# Substitutions in a minibinder against an arabinanase C-terminal domain protein

The target was an extracellular endo-alpha-(1->5)-L-arabinanase C-terminal domain-containing protein from Bacteroidota, and the sequence used may represent one domain of it.

Target sequence: MKLFITLLLCGFGLISNAQTSKELIGKWKLVKETKDGVVTTPTDVYQVFMEDGIFQGINGSNSRKGKWKLSDDNKELTIKISIISIKFSVDYFDAKKRTISSDKTGKLEYVKVE

The site lay mostly on the target's strands, with some loop residues. It combined hydrophobic side chains (I81, I83, I84, I86) with polar and charged ones, including K35, D36, R64, K67, K69 and K80.

The binder had 73 residues, with an acidic N-terminal loop followed by two helices.

Starting design: DDEEDDWDEEDDEEEFIQNIEDAFEILYFLVARIMNNPELSDEVKIKRIKRLLQWFAETIAKRIKKFLEKKAQ

Predicted complex (target, then binder):
Amino acid sequence: MKLFITLLLCGFGLISNAQTSKELIGKWKLVKETKDGVVTTPTDVYQVFMEDGIFQGINGSNSRKGKWKLSDDNKELTIKISIISIKFSVDYFDAKKRTISSDKTGKLEYVKVE
Amino acid sequence: DDEEDDWDEEDDEEEFIQNIEDAFEILYFLVARIMNNPELSDEVKIKRIKRLLQWFAETIAKRIKKFLEKKAQ
């Protein structure tokens, strides 16, 4: 019975909301923006996700504190800073890379740096 | 920006005004980021700033309306 590797692959595809939320915790560097077919590579732009739904957006030397939450199915990420709230689709996520998108921002690709 | 979340909302007018002020600071940085991006053409910069300003105005107006309606209760 060769279930060991198959079970690992099936288990990998069943990573829980808690595992995804835990892996989101940390600092992510924005490495690519695609909007209206235009691709850019921003520098010094980060998103920091902390425990208890605490969020920090970093643009160079400027930072803004806010809140974040993931939907139960991990397909929607909401970020609120001040009175501004944007709901993103989570298009891709793993421990080192993530892609989110919205009609306001386009597609945003991040890599984990810490 | 769609249906209301269960985030804590401001009851205090002073806190609400501070949050509006912070939102304008965010707008400033978003506009500056677009303006200073050397990978964007002038045409794209203008298009993006126009859409950003329209979205921002709608967002701020919606939040002001909600605050005033809550205060009237």

All structures and binding effects described here were inferred by computation, not observed in experiments. Each variant was made from the best design so far, and every substitution was in the binder.

## R63K

R63, in helix 2, rested against target I83, close to the like charge of target K80. Set against the starting design, R63K was predicted to be an equivalent binder. Lysine kept the I83 contact, suggesting that either side chain's aliphatic stem could serve there.

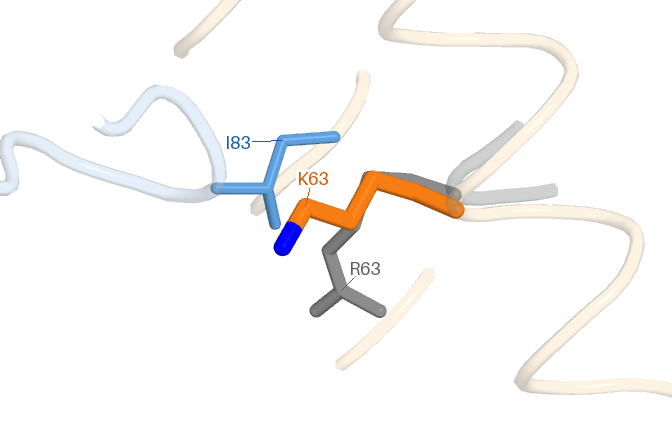
R63K beside target I83, with the old side chain in gray, the new one in orange and target residues in blue. Dashes in these pictures mark polar contacts in a single prediction; only those that persist from model to model count as bonds in the text.

## R33P

R33, in helix 1, hydrogen-bonded to target N59. Introducing R33P brought no real shift in predicted binding. Proline packed against N59, and binder F29 gained contacts with target G57, I58 and S63, which may have offset the lost bond.

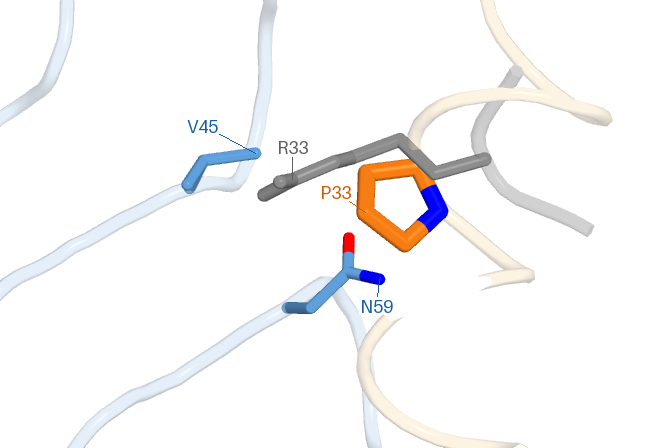
R33P with target V45 and N59.

## E39L

E39, in the loop between the helices, lay against target T40 and hydrogen-bonded to target T41, including its backbone. The E39L variant and the starting design bound about the same in the prediction. Leucine and its neighbor L40 met target V38, while binder R48 gained a salt bridge to target D36, plausibly an even trade.

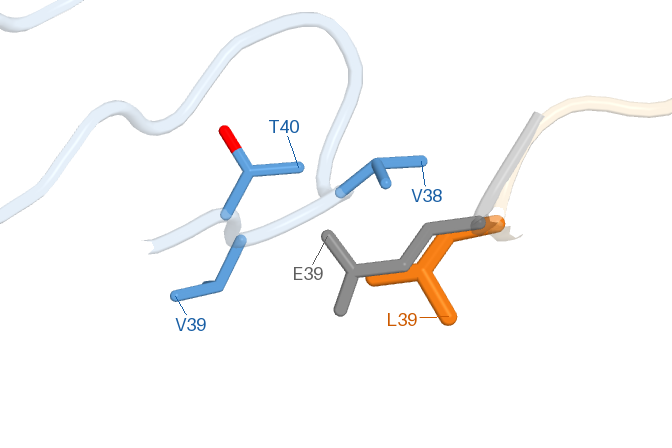
E39L with target V38, V39 and T40, the old binder superimposed on the new pose.

## D2Y

D2, in the N-terminal loop, had no lasting contact with the target. Carrying D2Y, the binder was essentially unchanged in modelled binding. Tyrosine found no steady partner either, so its ring probably had little to contribute.

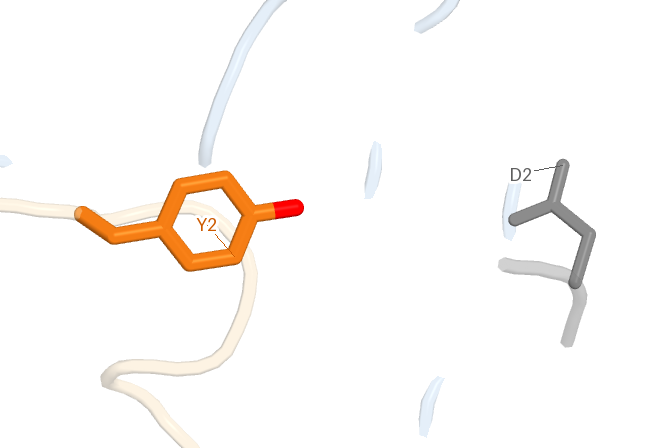
D2Y, with the old binder superimposed on the new pose and no target residue near enough to draw.

## K47R

K47, in helix 2, only grazed target D36. The K47R variant was computed to bind about as well as the starting design. Arginine kept the positive charge but held no steady contact. Elsewhere, binder R63 gained a hydrogen bond to the backbone of target I83, without evident benefit.

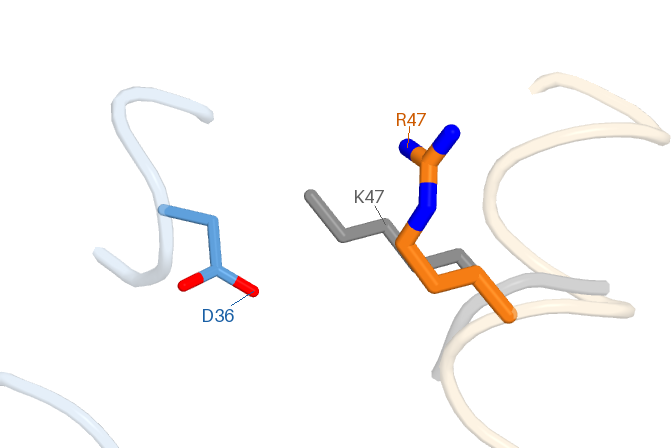
K47R near target D36.

## F29P/L40V

F29, in helix 1, packed against target N62, and loop residue L40 against target T40. Introducing F29P/L40V produced a decline in predicted binding, and the variant could not be placed reliably on the target.

Proline lacks a backbone amide hydrogen and may have disrupted helix 1 more here than at position 33, nearer the helix's end. However, the shorter valine could also have contributed, and neither substitution was tried alone.

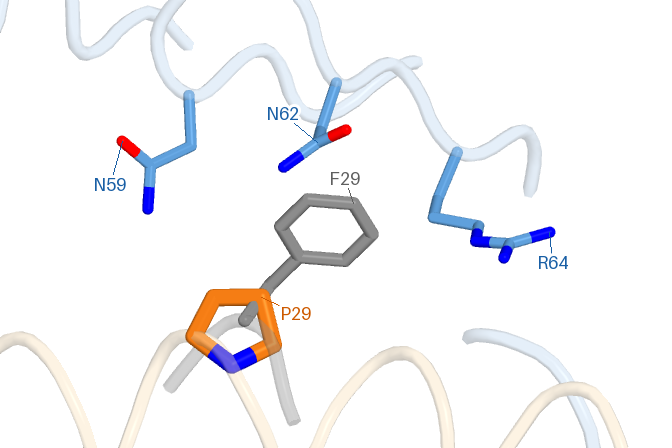
F29P with target N59, N62 and R64.

## F29N

F29N replaced the same ring, which had lain against target N62, with a small polar amide. This variant and the starting design were predicted to bind about equally. Asparagine only brushed target N62 and R64, while binder R63 gained a hydrogen bond to the target's I83 backbone. The ring thus seemed dispensable, so its loss alone was unlikely to explain the previous result.

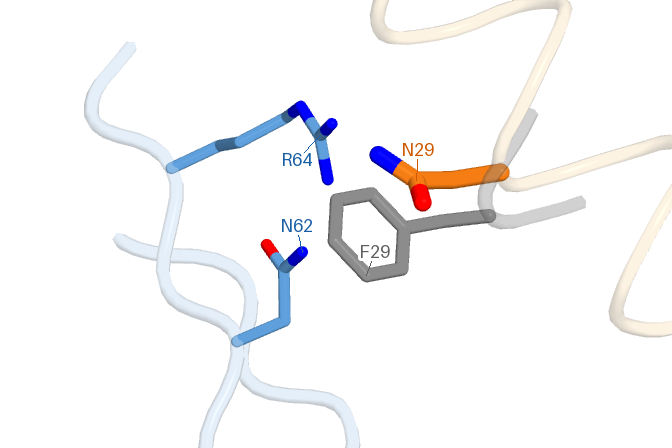
F29N with target N62 and R64.

## D1N

D1, at the binder's N terminus, had no consistent partner on the target. With D1N, expected binding stayed about where it was. Asparagine made no steady contact either, suggesting that this negative charge mattered little.

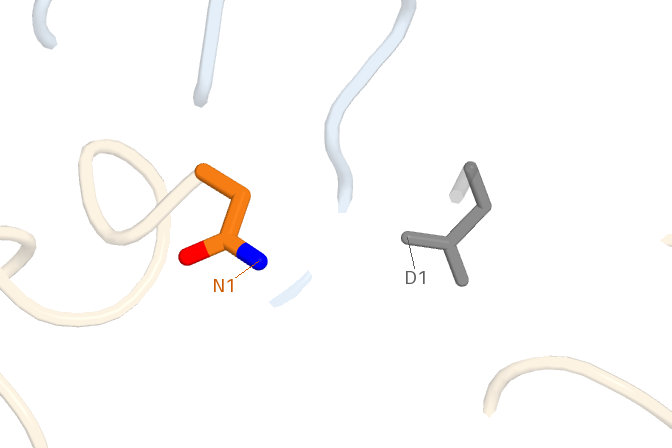
D1N, with the old binder overlaid on the new pose and no target residue within drawing range.

## K47F

K47F put an aromatic ring in place of the lysine that skimmed target D36. Compared with the starting design, the variant was modelled as an equivalent binder. Phenylalanine also only skimmed D36, whose carboxylate probably offered little to a hydrophobic ring.

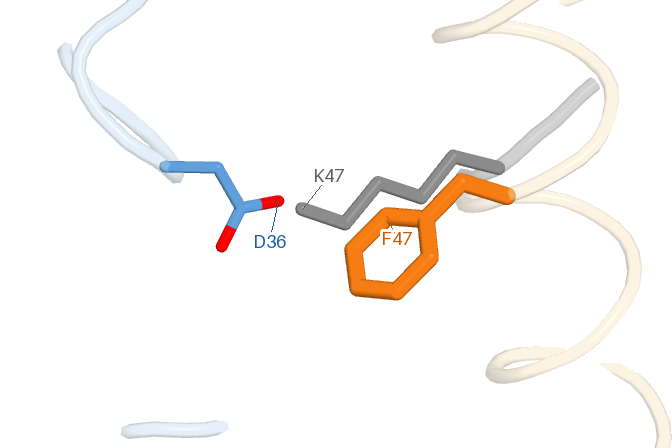
K47F near target D36.

## D1L

D1L made the unengaged first residue hydrophobic. The substitution brought no appreciable shift in computed binding. Leucine did not settle on the target, and the similar results for acidic, polar and hydrophobic residues suggested a position outside the working interface.

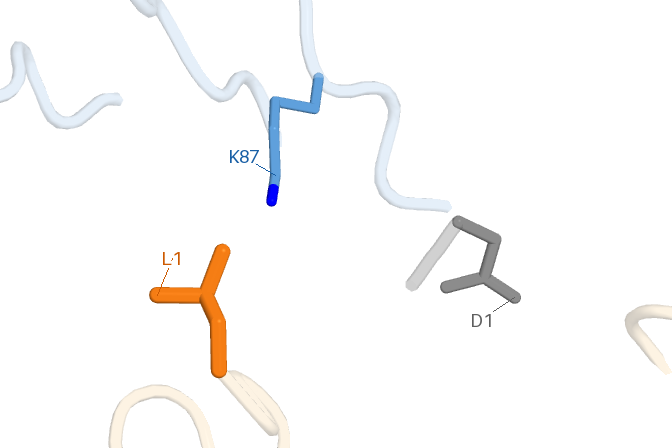
D1L with target K87, the old binder overlaid on the new pose.

## I26L

I26, in helix 1, sat against target R64, I81 and I84. The I26L variant and the starting design came out about level in predicted binding. Leucine kept I81 and I84 but lost R64, and binder R63 gained a hydrogen bond to the target's I83 backbone. A hydrophobic side chain of the same size apparently sufficed despite its different branching.

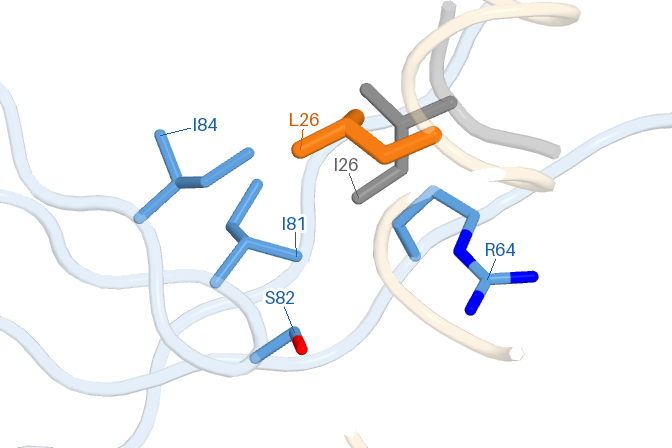
I26L with target R64, I81, S82 and I84.

## A23R/E39K

A23, in helix 1, tucked against target I83 and I84, while binder E39 engaged target T40 and T41. Carrying A23R/E39K, the binder was severely impaired in predicted binding relative to the starting design, which remained the best design so far.

No reliable bound arrangement emerged, so contacts could not explain the loss. A bulky, charged arginine may not have fitted where alanine met the isoleucines, and lysine may have disturbed the loop. The tolerance of E39L pointed toward position 23, but did not rule out harm from reversing the charge at 39.

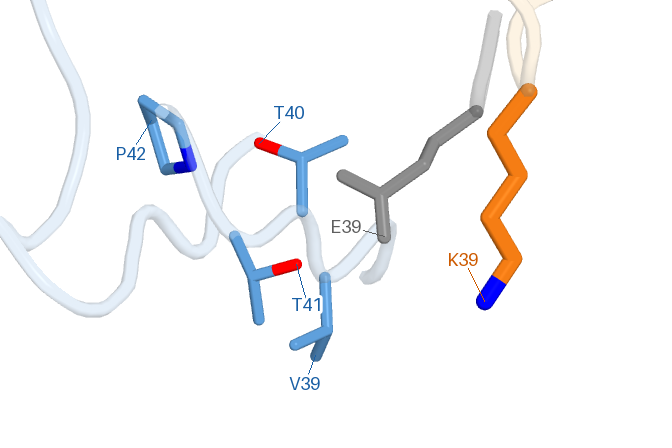
E39K with target V39, T40, T41 and P42, the variant superimposed on the earlier design's pose.

## W7F/R51Q

W7, in the N-terminal loop, lay across target K67, W68, K69, T78 and K80. R51, in helix 2, formed a salt bridge with target D36 but sat near positively charged target K35. The W7F/R51Q variant was predicted to be a stronger binder than the starting design and became the best design so far.

Phenylalanine kept the same partners as tryptophan, whereas glutamine only lightly touched K35 and D36. Binder K47 now formed a salt bridge with D36, and binder R63 hydrogen-bonded to the target's I83 backbone. Less repulsion near K35 or a better fit of the smaller ring could have helped, but the two substitutions were not separated.

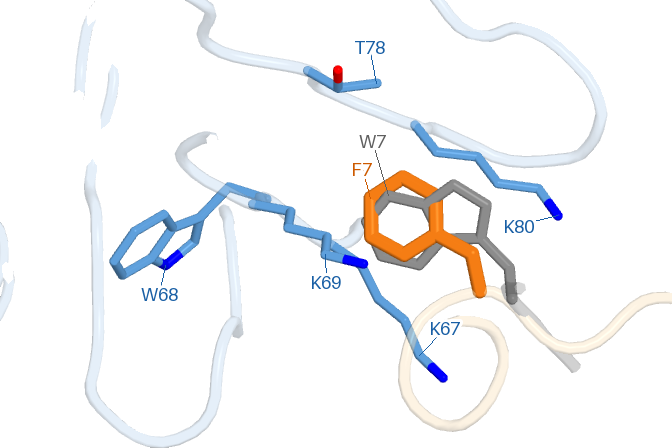
W7F with target K67, W68, K69, T78 and K80.

## R63Y

In the W7F/R51Q design, R63 packed against target I83 and hydrogen-bonded to its backbone. Introducing R63Y gave an improvement in predicted binding, and it was carried forward.

Tyrosine kept the packing without the hydrogen bond. Binder D6 regained a salt bridge to target K69 seen in the starting design, and binder N19 exchanged its backbone hydrogen bond with target S82 for packing on I83. Binder A23 and I26 lost contact with target I84 and I81, respectively. Since lysine had made no difference earlier, an uncharged ring may have covered I83 better than either flexible cation, while avoiding repulsion from target K80.

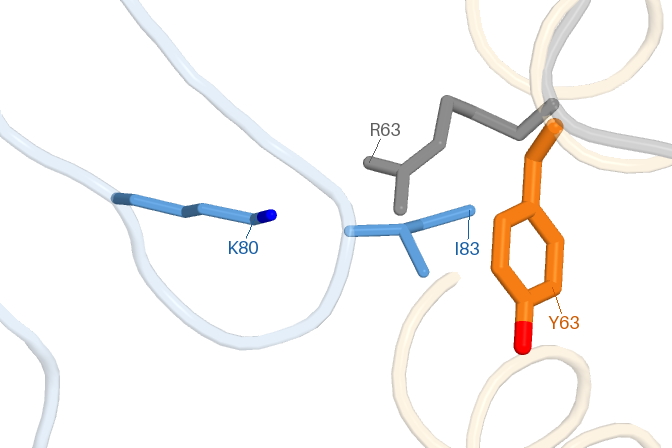
R63Y with target K80 and I83.

## W55F

W55, in helix 2, leaned on target I84, I86 and K104. Against the best design so far, the W55F variant was predicted to bind tighter, and the substitution was kept. Phenylalanine retained those partners. Binder R33 gained packing on target N59, and binder F56 picked up contact with I84 as binder I26 lost it. The smaller ring may have let the helices settle more favorably against the target.

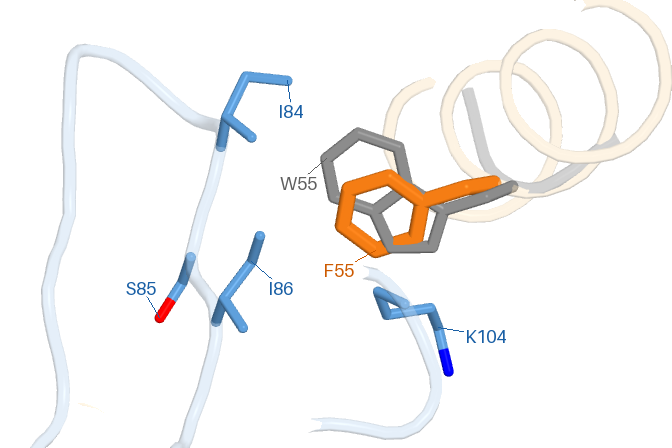
W55F with target I84, S85, I86 and K104.

## D6L

D6, in the N-terminal loop, formed a salt bridge with target K69. Carrying D6L, the binder was about unchanged in computed binding relative to the best design so far, and the substitution was not kept. Leucine made no lasting contact. The bridge probably added little, as is common for charge pairs exposed to water.

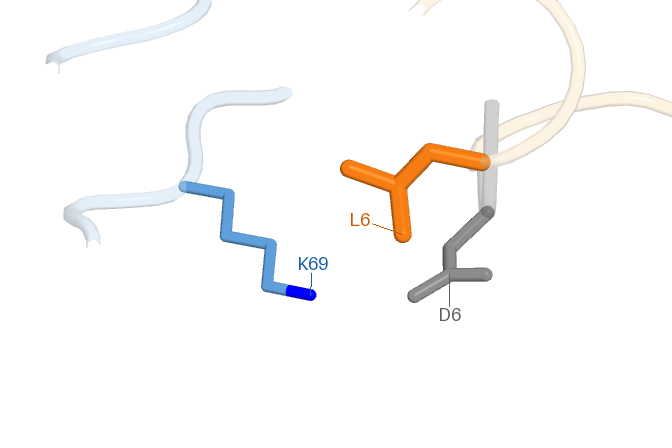
D6L near target K69.

## R48S

R48, in helix 2, lay along target K35 and hydrogen-bonded to its backbone. Set against the best design so far, R48S was a weaker binder in the prediction and was dropped. Serine held no steady contact, and binder R33 lost its packing on target N59. Serine was probably too short to replace either arginine's packing or its hydrogen bond.

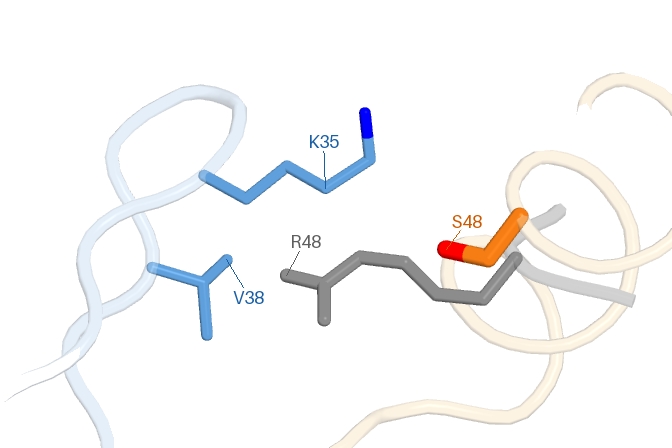
R48S with target K35 and V38.

## The overall best design: W7F/R51Q/W55F/R63Y

The best design carried W7F/R51Q/W55F/R63Y. It was predicted to bind far better than the starting design, and its interface was modelled with confidence.

Final sequence: DDEEDDFDEEDDEEEFIQNIEDAFEILYFLVARIMNNPELSDEVKIKRIKQLLQFFAETIAKYIKKFLEKKAQ

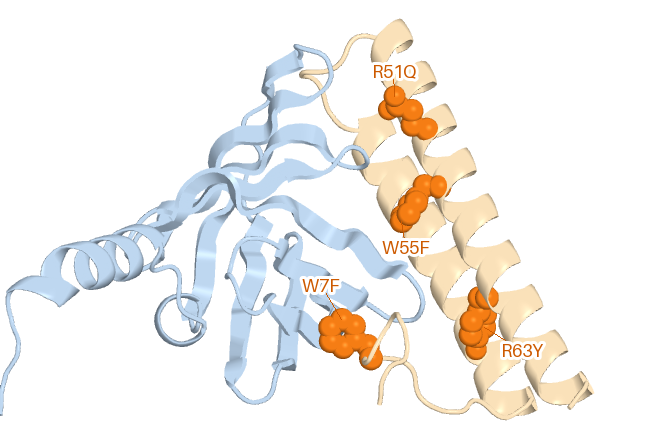
The whole final complex, with the target in pale blue, the binder in pale orange and side chains that differ from the start as orange spheres.

## What this target wants from a binder

The predictions favored aromatic side chains against the target's isoleucines: phenylalanine over tryptophan at binder position 55, and tyrosine over arginine at 63. Binder N19, A23, F56 and T59 completed the packing around target I83 and I84. They also favored a long hydrogen-bond donor at 48, where arginine reached the backbone of target K35. Phenylalanine at 7, on the target's lysine-rich strands, and neutral glutamine at 51, which hydrogen-bonded to K35 in the final complex, were favored as a pair.

Acidic binder residues D5, D6, E9 and E25 complemented target K80, K69, K67 and R64, respectively, although the D6 bridge appeared dispensable. Positions 1, 2 and 47 were indifferent to the substitutions tried in the starting design.

The predictions argued against shortening R48 to serine, and against both F29P/L40V and A23R/E39K. The likely hazards in those pairs, though never isolated, were proline well inside helix 1 and a bulky charge against the target's isoleucines.